# Nanobody substitutions against a Streptomyces anti-sigma factor antagonist

The nanobody covers a mostly helical surface of an anti-sigma factor antagonist from Streptomyces, where aliphatic and aromatic side chains lie among polar and charged ones. Every structure and outcome here is computed, and none is measured.

Target sequence: MTDTLRLSVRRPGPDLAVATLIGDVDLHTAPVLRADALELIETGTPRLILDLAQVDYFDSTGLSVLIGIWHAAREAGGTLVLAAVPGRLTRMLSLTGVDALLPVHATLAEALAYSGGGASG

Starting nanobody: DVQLVESGGGLVQAGGSLRLSCAASGFTISDDYMYWGRQAPGKGREWVSGIVTNIDFTAYASSVKGRFTISRDNAKNTLYLQMNNLKPEDTALYYCAKVSLKDFDHIYWGQGTQVTVSS

The predicted pose of the binder on its target:
């Protein structure tokens, strides 16, 4: 399997997007992740959930891009939320404290409840 | 060259205080996530505190919250960790690290400074 990354996007709410990542996040694919996530934020969905259940590989360059996306979402008045994070990434998030910056949930359902349940009014 | 050099460690009695410094060179601490970690002898690494430097957003591990304060001085390009009410459990090699918010890059970290808290 060569290094590839696909994002499958849905919009369960008017300013909320869910991007399911499929494949690898590394030096070669991190630019795609960043570009696609920033586009979602900039075009009206500043609340973004990344579903990582189908991510096969994730390294420190991916961590850099997650923090950058989080910063952009926050600047746009939204948030970045992670769902179904693989065990290796969980360790990286813990060692760097990034899981103290942004919400991390064990399942997509929990992340949706955290994010979608906030659609008050 | 990105370099991070920690200083300010030493031996201190329980209940005491130390202030650690992390002098940065090769970059400006203006658009980074920076953090302090520690590693006790024979144990794994543990995150202590982090700061998003352009907005001063700070976070702390539960074990140090209320006792440690992370801060920065842009003019000196330096990150700080004020450690109060130190406990023997805080004994570790303390290191600073940076993650760029703008670039696809690996984490840079220093060699660390030893903190030893005697009971």
């Amino acid at each position: 399997m060569t290094d590839t990354l696909r994002l499958s996007v849905r919009r369960p709410g008017p300013d909320l997007a869910v991007a399911t990542l499929i494949g690898d996040v590394d030096l070669h694919t991190a630019p795609v992740l960043r570009a696609d996530a920033l586009e979602l934020i900039e075009t009206g969905t500043p609340r973004l959930i990344l579903d990582l259940a189908q991510v096969d590989y994730f390294d420190s360059t991916g961590l850099s891009v997650l923090i950058g996306i989080w910063h952009a979402a926050r600047e746009a008045g939204g948030t970045l939320v992670l769902a179904a994070v693989p065990g290796r990434l969980t360790r990286m998030l813990s060692l760097t404290g990034v899981d103290a910056l942004l919400p991390v949930h064990a399942t997509l359902a929990e992340a949706l409840a955290y994010s979608g349940g906030g659609a008050s009014g | 060259d990105v370099q991070l050099v920690e200083s300010g460690g030493g031996l201190v009695q329980a209940g005491g205080s130390l202030r650690l410094s992390c002098a940065a060179s090769g970059f400006t601490i203006s658009d980074d996530y920076m953090y302090w970690g520690r590693q006790a002898p024979g144990k794994g690494r543990e995150w202590v505190s982090g700061i998003v430097t352009n907005i001063d957003f700070t976070a702390y591990a539960s074990s140090v919250k209320g006792r440690f304060t992370i801060s920065r001085d842009n003019a000196k390009n330096t990150l700080y960790l004020q450690m109060n009410n130190l406990k023997p459990e805080d004994t570790a090699l303390y290191y600073c690290a940076k993650v760029s918010l703008k670039d696809f890059d690996h984490i840079y970290w220093g060699q660390g400074t030893q903190v030893t808290v005697s009971s």

Numbering runs sequentially along each chain and follows no antibody scheme. Substitutions are always in the binder, and each mutant is compared with the parent sequence, the best design up to that point.

## Y33N

Would Y33N disrupt binding to the target?

Prediction: Yes, severely.

In CDR1, Y33 rests against target I67, T96 and L101 and hydrogen-bonds to the T96 backbone. With asparagine, no reliable complex emerges. The short amide probably can neither fill the ring's space nor reach that backbone.

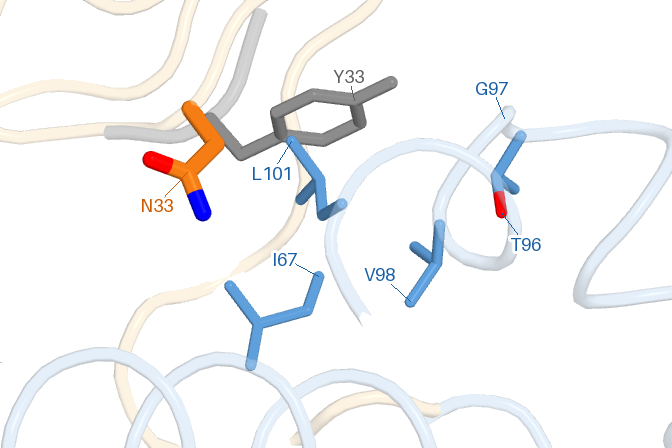
Y33N overlaid on the parent's pose, with the old side chain gray, the new one orange and target I67, T96, G97, V98 and L101 blue. These views use one predicted model apiece and draw its polar contacts as dashes; only those that persist from model to model count as bonds in the text.

## S100D

For binding to the target, is S100D an upgrade or a downgrade?

Prediction: A large downgrade.

S100, in CDR3, only grazes target S64, yet the aspartate mutant cannot be placed with confidence. The added negative charge may be unwelcome, but so faint a contact does not explain the loss.

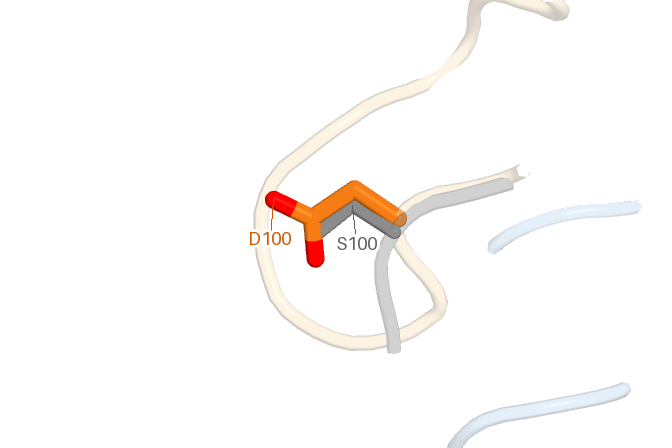
S100D overlaid on the parent's pose, with no target residue near enough to draw.

## I55V

Is the I55V mutant expected to be the better binder?

Prediction: No, it is worse.

I55, in CDR2, brushes target W70, R74 and E75, whereas the smaller valine brushes H71. Binder F57 also loses its packing with target R74, and binder F104 with target A30, suggesting that the trim shifts the wider fit.

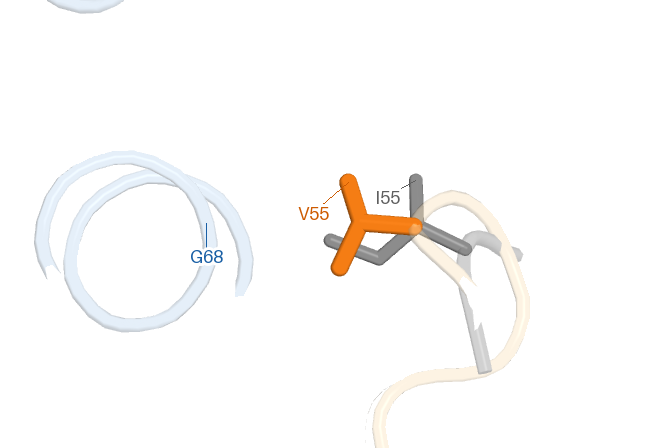
I55V beside target G68, with the parent overlaid on the mutant's pose.

## V99Q

Would V99Q outcompete the parent sequence for the target?

Prediction: No, it would plausibly lose by a wide margin.

V99, in CDR3, sits against target S64 and I67. Glutamine leaves the binding mode uncertain, perhaps because a longer, polar side chain fits poorly beside the target's nonpolar I67.

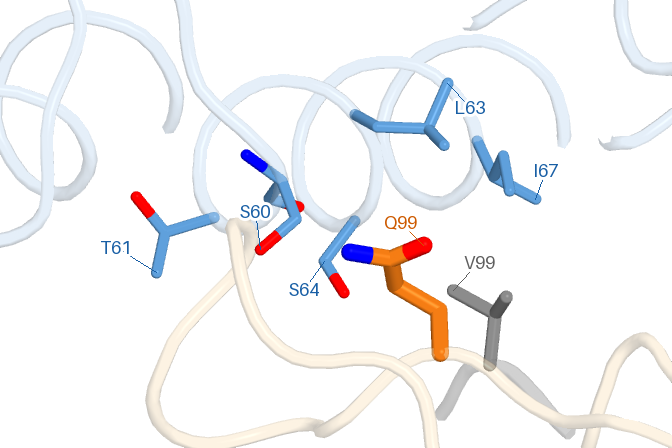
V99Q overlaid on the parent's pose, near target S60, T61, L63, S64 and I67.

## Y33T

What would you expect Y33T to do to binding strength, if anything?

Prediction: Probably weaken it greatly.

No dependable pose is found with threonine at this CDR1 site. It has a hydroxyl but, like asparagine, is probably too short to reproduce tyrosine's bond to the target's T96 backbone or its packing with I67 and L101.

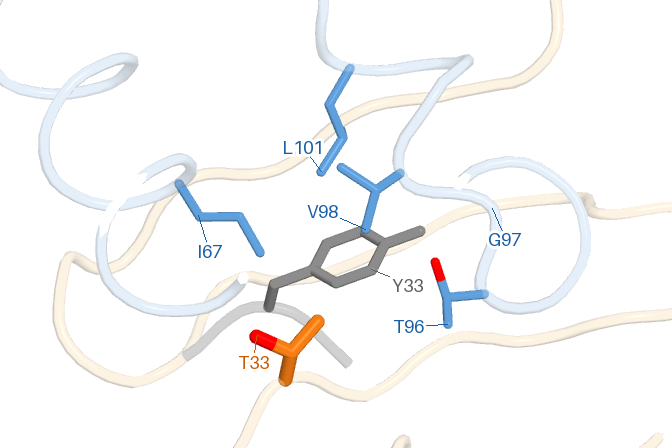
Y33T with target I67, T96, G97, V98 and L101.

## F57Y

Would F57Y disrupt binding to the target?

Prediction: No, it enhances binding.

F57, in CDR2, lies against target R74 and L101. Tyrosine keeps these contacts and adds target W70, while binder D103 gains a backbone hydrogen bond to target S64. A ring with a polar tip plausibly suits this mixed nonpolar and charged patch. F57Y is carried forward.

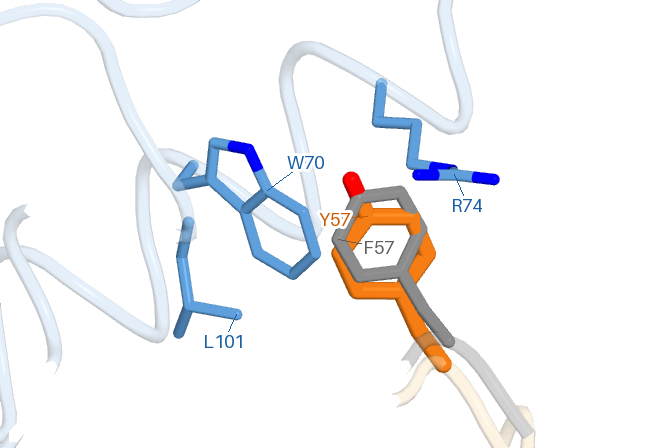
F57Y with target W70, R74 and L101.

## S100N

Is S100N an upgrade or a downgrade for binding?

Prediction: A downgrade.

In the new parent sequence, S100 in CDR3 makes a backbone hydrogen bond to target S64. Asparagine only skims that residue, and binder N54 loses its hydrogen bond and packing with target H71. The larger side chain may nudge the loop and tilt the binder.

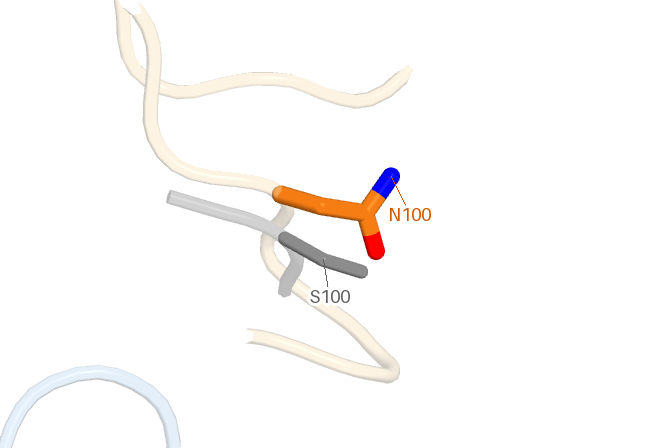
S100N, with no target residue near enough to draw.

## Y33F

Is the Y33F mutant expected to be the better binder?

Prediction: No, it is far worse.

Phenylalanine retains the CDR1 ring that meets target I67, T96 and L101, yet gives no trustworthy complex. Only the hydroxyl is missing, which points to its hydrogen bond with the T96 backbone as an anchor.

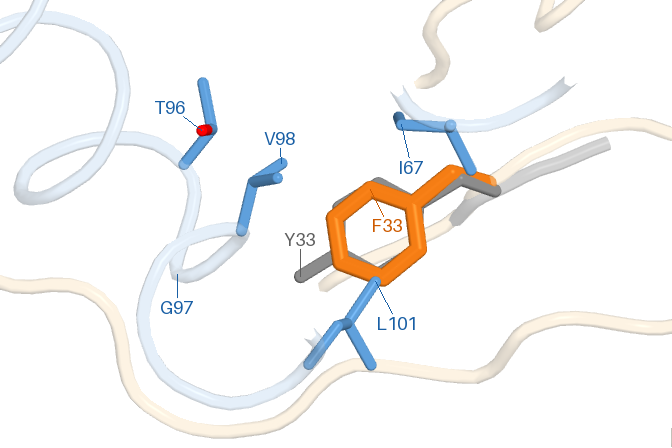
Y33F overlaid on the parent's pose, near target I67, T96, G97, V98 and L101.

## V52T

Would V52T outcompete the parent sequence for the target?

Prediction: No, it would plausibly lose badly.

V52, in CDR2, nestles against target W70 and L101. Threonine has nearly the same shape, but the mutant finds no convincing pose. Burying a hydroxyl against these hydrophobic residues probably costs its bonds to water without replacing them.

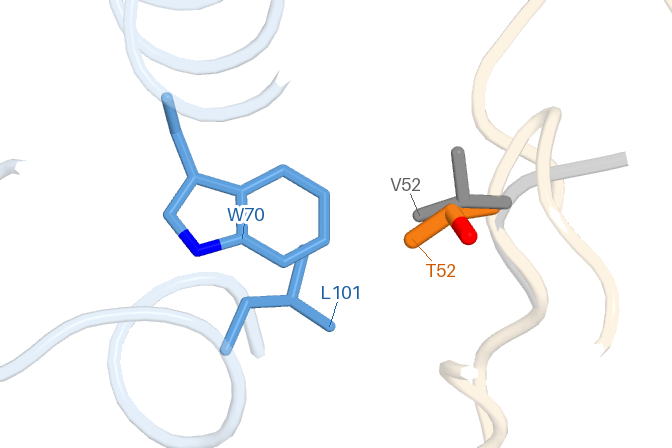
V52T overlaid on the parent's pose, near target W70 and L101.

## V52F/S100D

What would you expect V52F/S100D to do to binding strength?

Prediction: Probably weaken it sharply.

The parent sequence sets V52 against target W70 and L101 and bonds the S100 backbone to target S64. The double mutant cannot be positioned reliably. Phenylalanine may overcrowd the CDR2 site and aspartate may disturb CDR3, but their effects cannot be separated here.

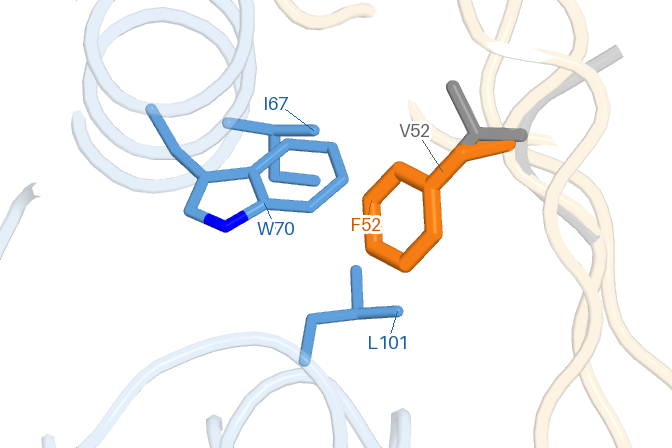
V52F overlaid on the parent's pose, near target I67, W70 and L101.

## I55G/S100D

Would I55G/S100D disrupt binding to the target?

Prediction: No, the pair enhances binding.

Glycine gives up I55's packing with target W70 and H71, while D100 keeps the backbone hydrogen bond to target S64. CDR2 regroups around target H71: binder V52 and Y57 now press against it, and N54 bonds to it through the backbone in place of the side chain. Y57 also leaves target L101.

Glycine's flexibility may let the loop settle differently, although this mutant alone cannot assign the credit. Both substitutions are carried forward.

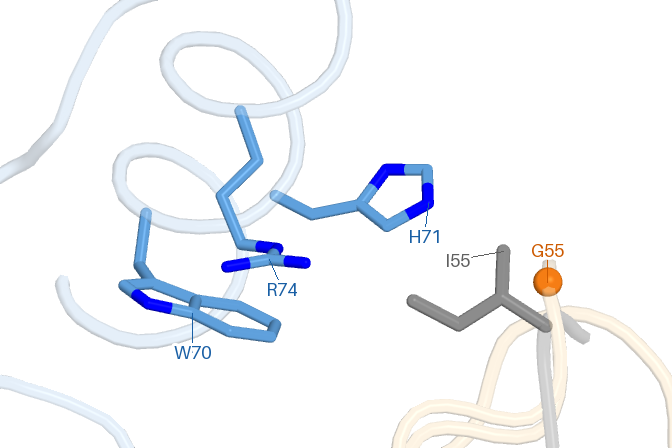
I55G with target W70, H71 and R74.

## N54D

For binding to the target, is N54D an upgrade or a downgrade?

Prediction: A steep downgrade.

N54, in CDR2, leans on target H71 and makes a backbone hydrogen bond to it, whereas aspartate holds no lasting contact. Binder Y57 loses target H71 and a hydrogen bond to E75, and binder I107 loses target S60, although binder V99 gains target I67. Since size hardly changes, the new charge or the missing amide donor is the likely cause.

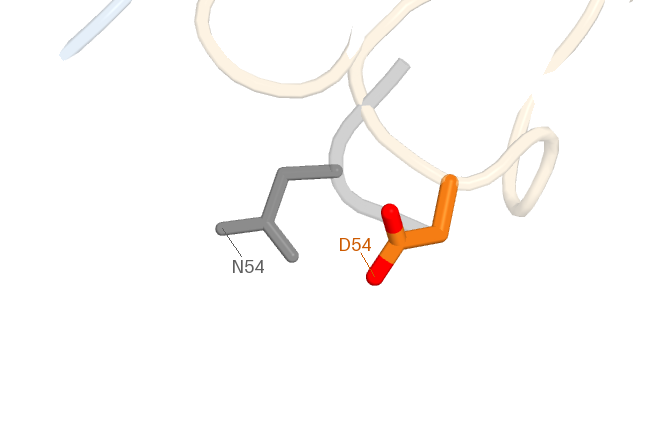
N54D with the parent overlaid on the mutant's pose and no target residue near enough to draw.

## Y57F

Is the Y57F mutant expected to be the better binder?

Prediction: No, it is much worse.

In this parent sequence, Y57 in CDR2 lies against target W70, H71 and R74 and hydrogen-bonds to E75. Restoring phenylalanine removes the hydroxyl and leaves the pose uncertain, suggesting that the E75 bond now helps hold the loop.

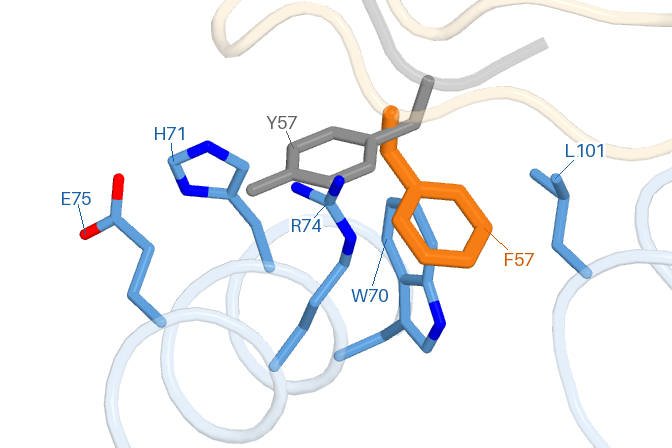
Y57F with target W70, H71, R74, E75 and L101.

## D100S

Would D100S outcompete the parent sequence for the target?

Prediction: Yes, plausibly it would.

Serine and aspartate make the same backbone hydrogen bond from CDR3 to target S64, so the contacts do not explain the gain. A small, neutral residue may simply suit the loop. Serine is carried forward. This mutant differs from the earlier F57Y parent only by I55G, which isolates the glycine as beneficial.

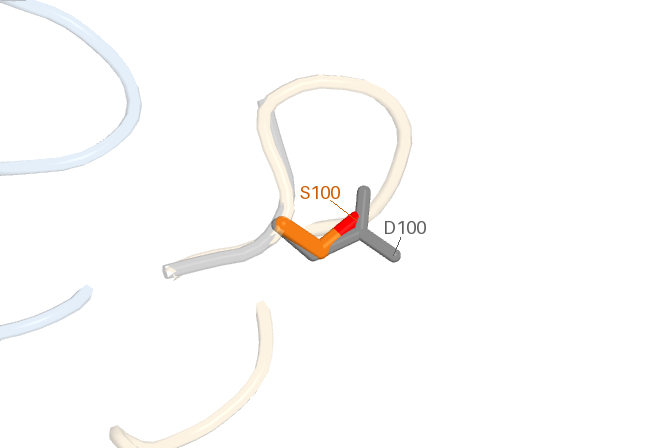
D100S, with no target residue near enough to draw.

## Y35F/I107L

What would you expect Y35F/I107L to do to binding strength, if anything?

Prediction: Probably weaken it a great deal.

In CDR1, F35 meets target T96 as tyrosine does. In CDR3, I107 rests on target S60, but leucine only grazes S60 and T96. Binder V52 also loses target H71, and binder L101 loses target S64. Altered branching may loosen the fit, though the missing hydroxyl could matter too; neither substitution is tested alone.

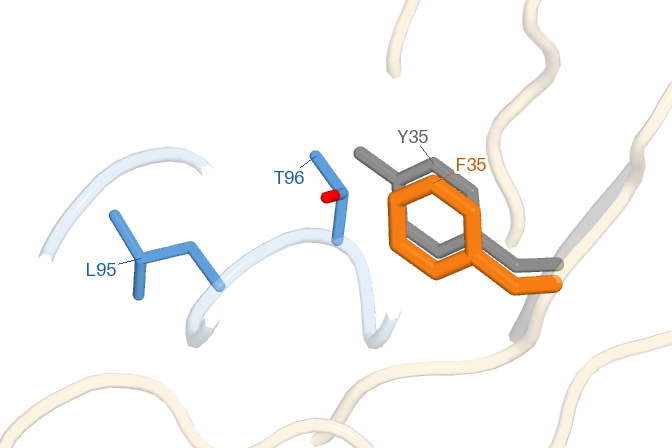
Y35F with target L95 and T96.

## N54Y

Would N54Y disrupt binding to the target?

Prediction: Yes, binding is badly disrupted.

Tyrosine still touches target H71 but lacks N54's backbone hydrogen bond to it. Binder V52 loses H71 too, and binder Y57 loses its bond to target E75. The bulky ring probably pushes CDR2 out of position.

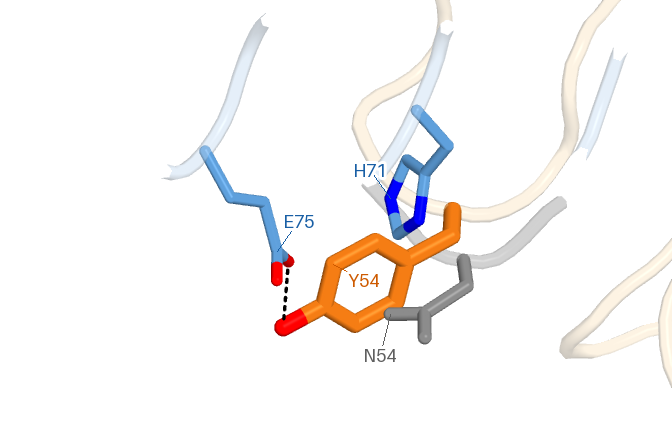
N54Y with target H71 and E75.

## What this target wants from a binder

The best design overall is I55G/F57Y, which is predicted to bind far better than the starting nanobody.

Final sequence: DVQLVESGGGLVQAGGSLRLSCAASGFTISDDYMYWGRQAPGKGREWVSGIVTNGDYTAYASSVKGRFTISRDNAKNTLYLQMNNLKPEDTALYYCAKVSLKDFDHIYWGQGTQVTVSS

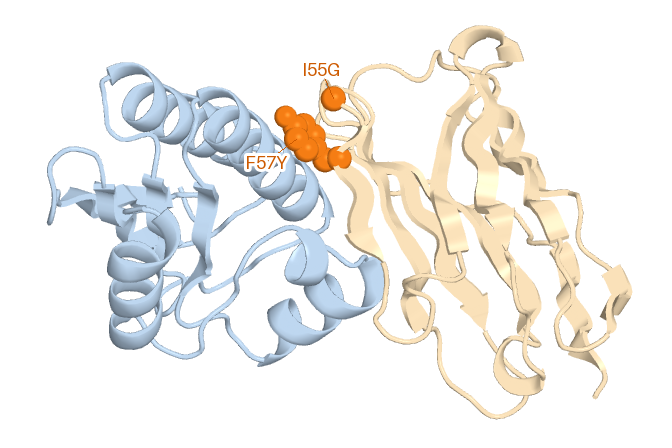
The whole final complex, with the target pale blue, the binder pale orange and the I55G/F57Y positions as orange spheres.

The predictions favor tyrosines that combine packing with a hydrogen bond. Binder Y33 covers target I67 and L101 and bonds to the T96 backbone, supported around T96 by binder Y35 and framework W47. Binder Y57 covers target W70, H71 and R74 and bonds to E75.

Around target W70 and H71, the favored CDR2 has a compact, nonpolar valine at 52, a neutral asparagine at 54 and glycine at 55. In CDR3, the predictions prefer valine at 99 and serine at 100, both at target S64. Binder L101 and F104 extend the interface, though no mutant probes them.

The predictions argue against shortening Y33, removing the hydroxyl at 33 or 57, placing polar residues at 52 or 99, adding bulk or negative charge at 54 or 100, and combining Y35F with I107L. They also favor judging a loop as a whole: trimming I55 to valine weakens modelled binding, while removing its side chain altogether improves it.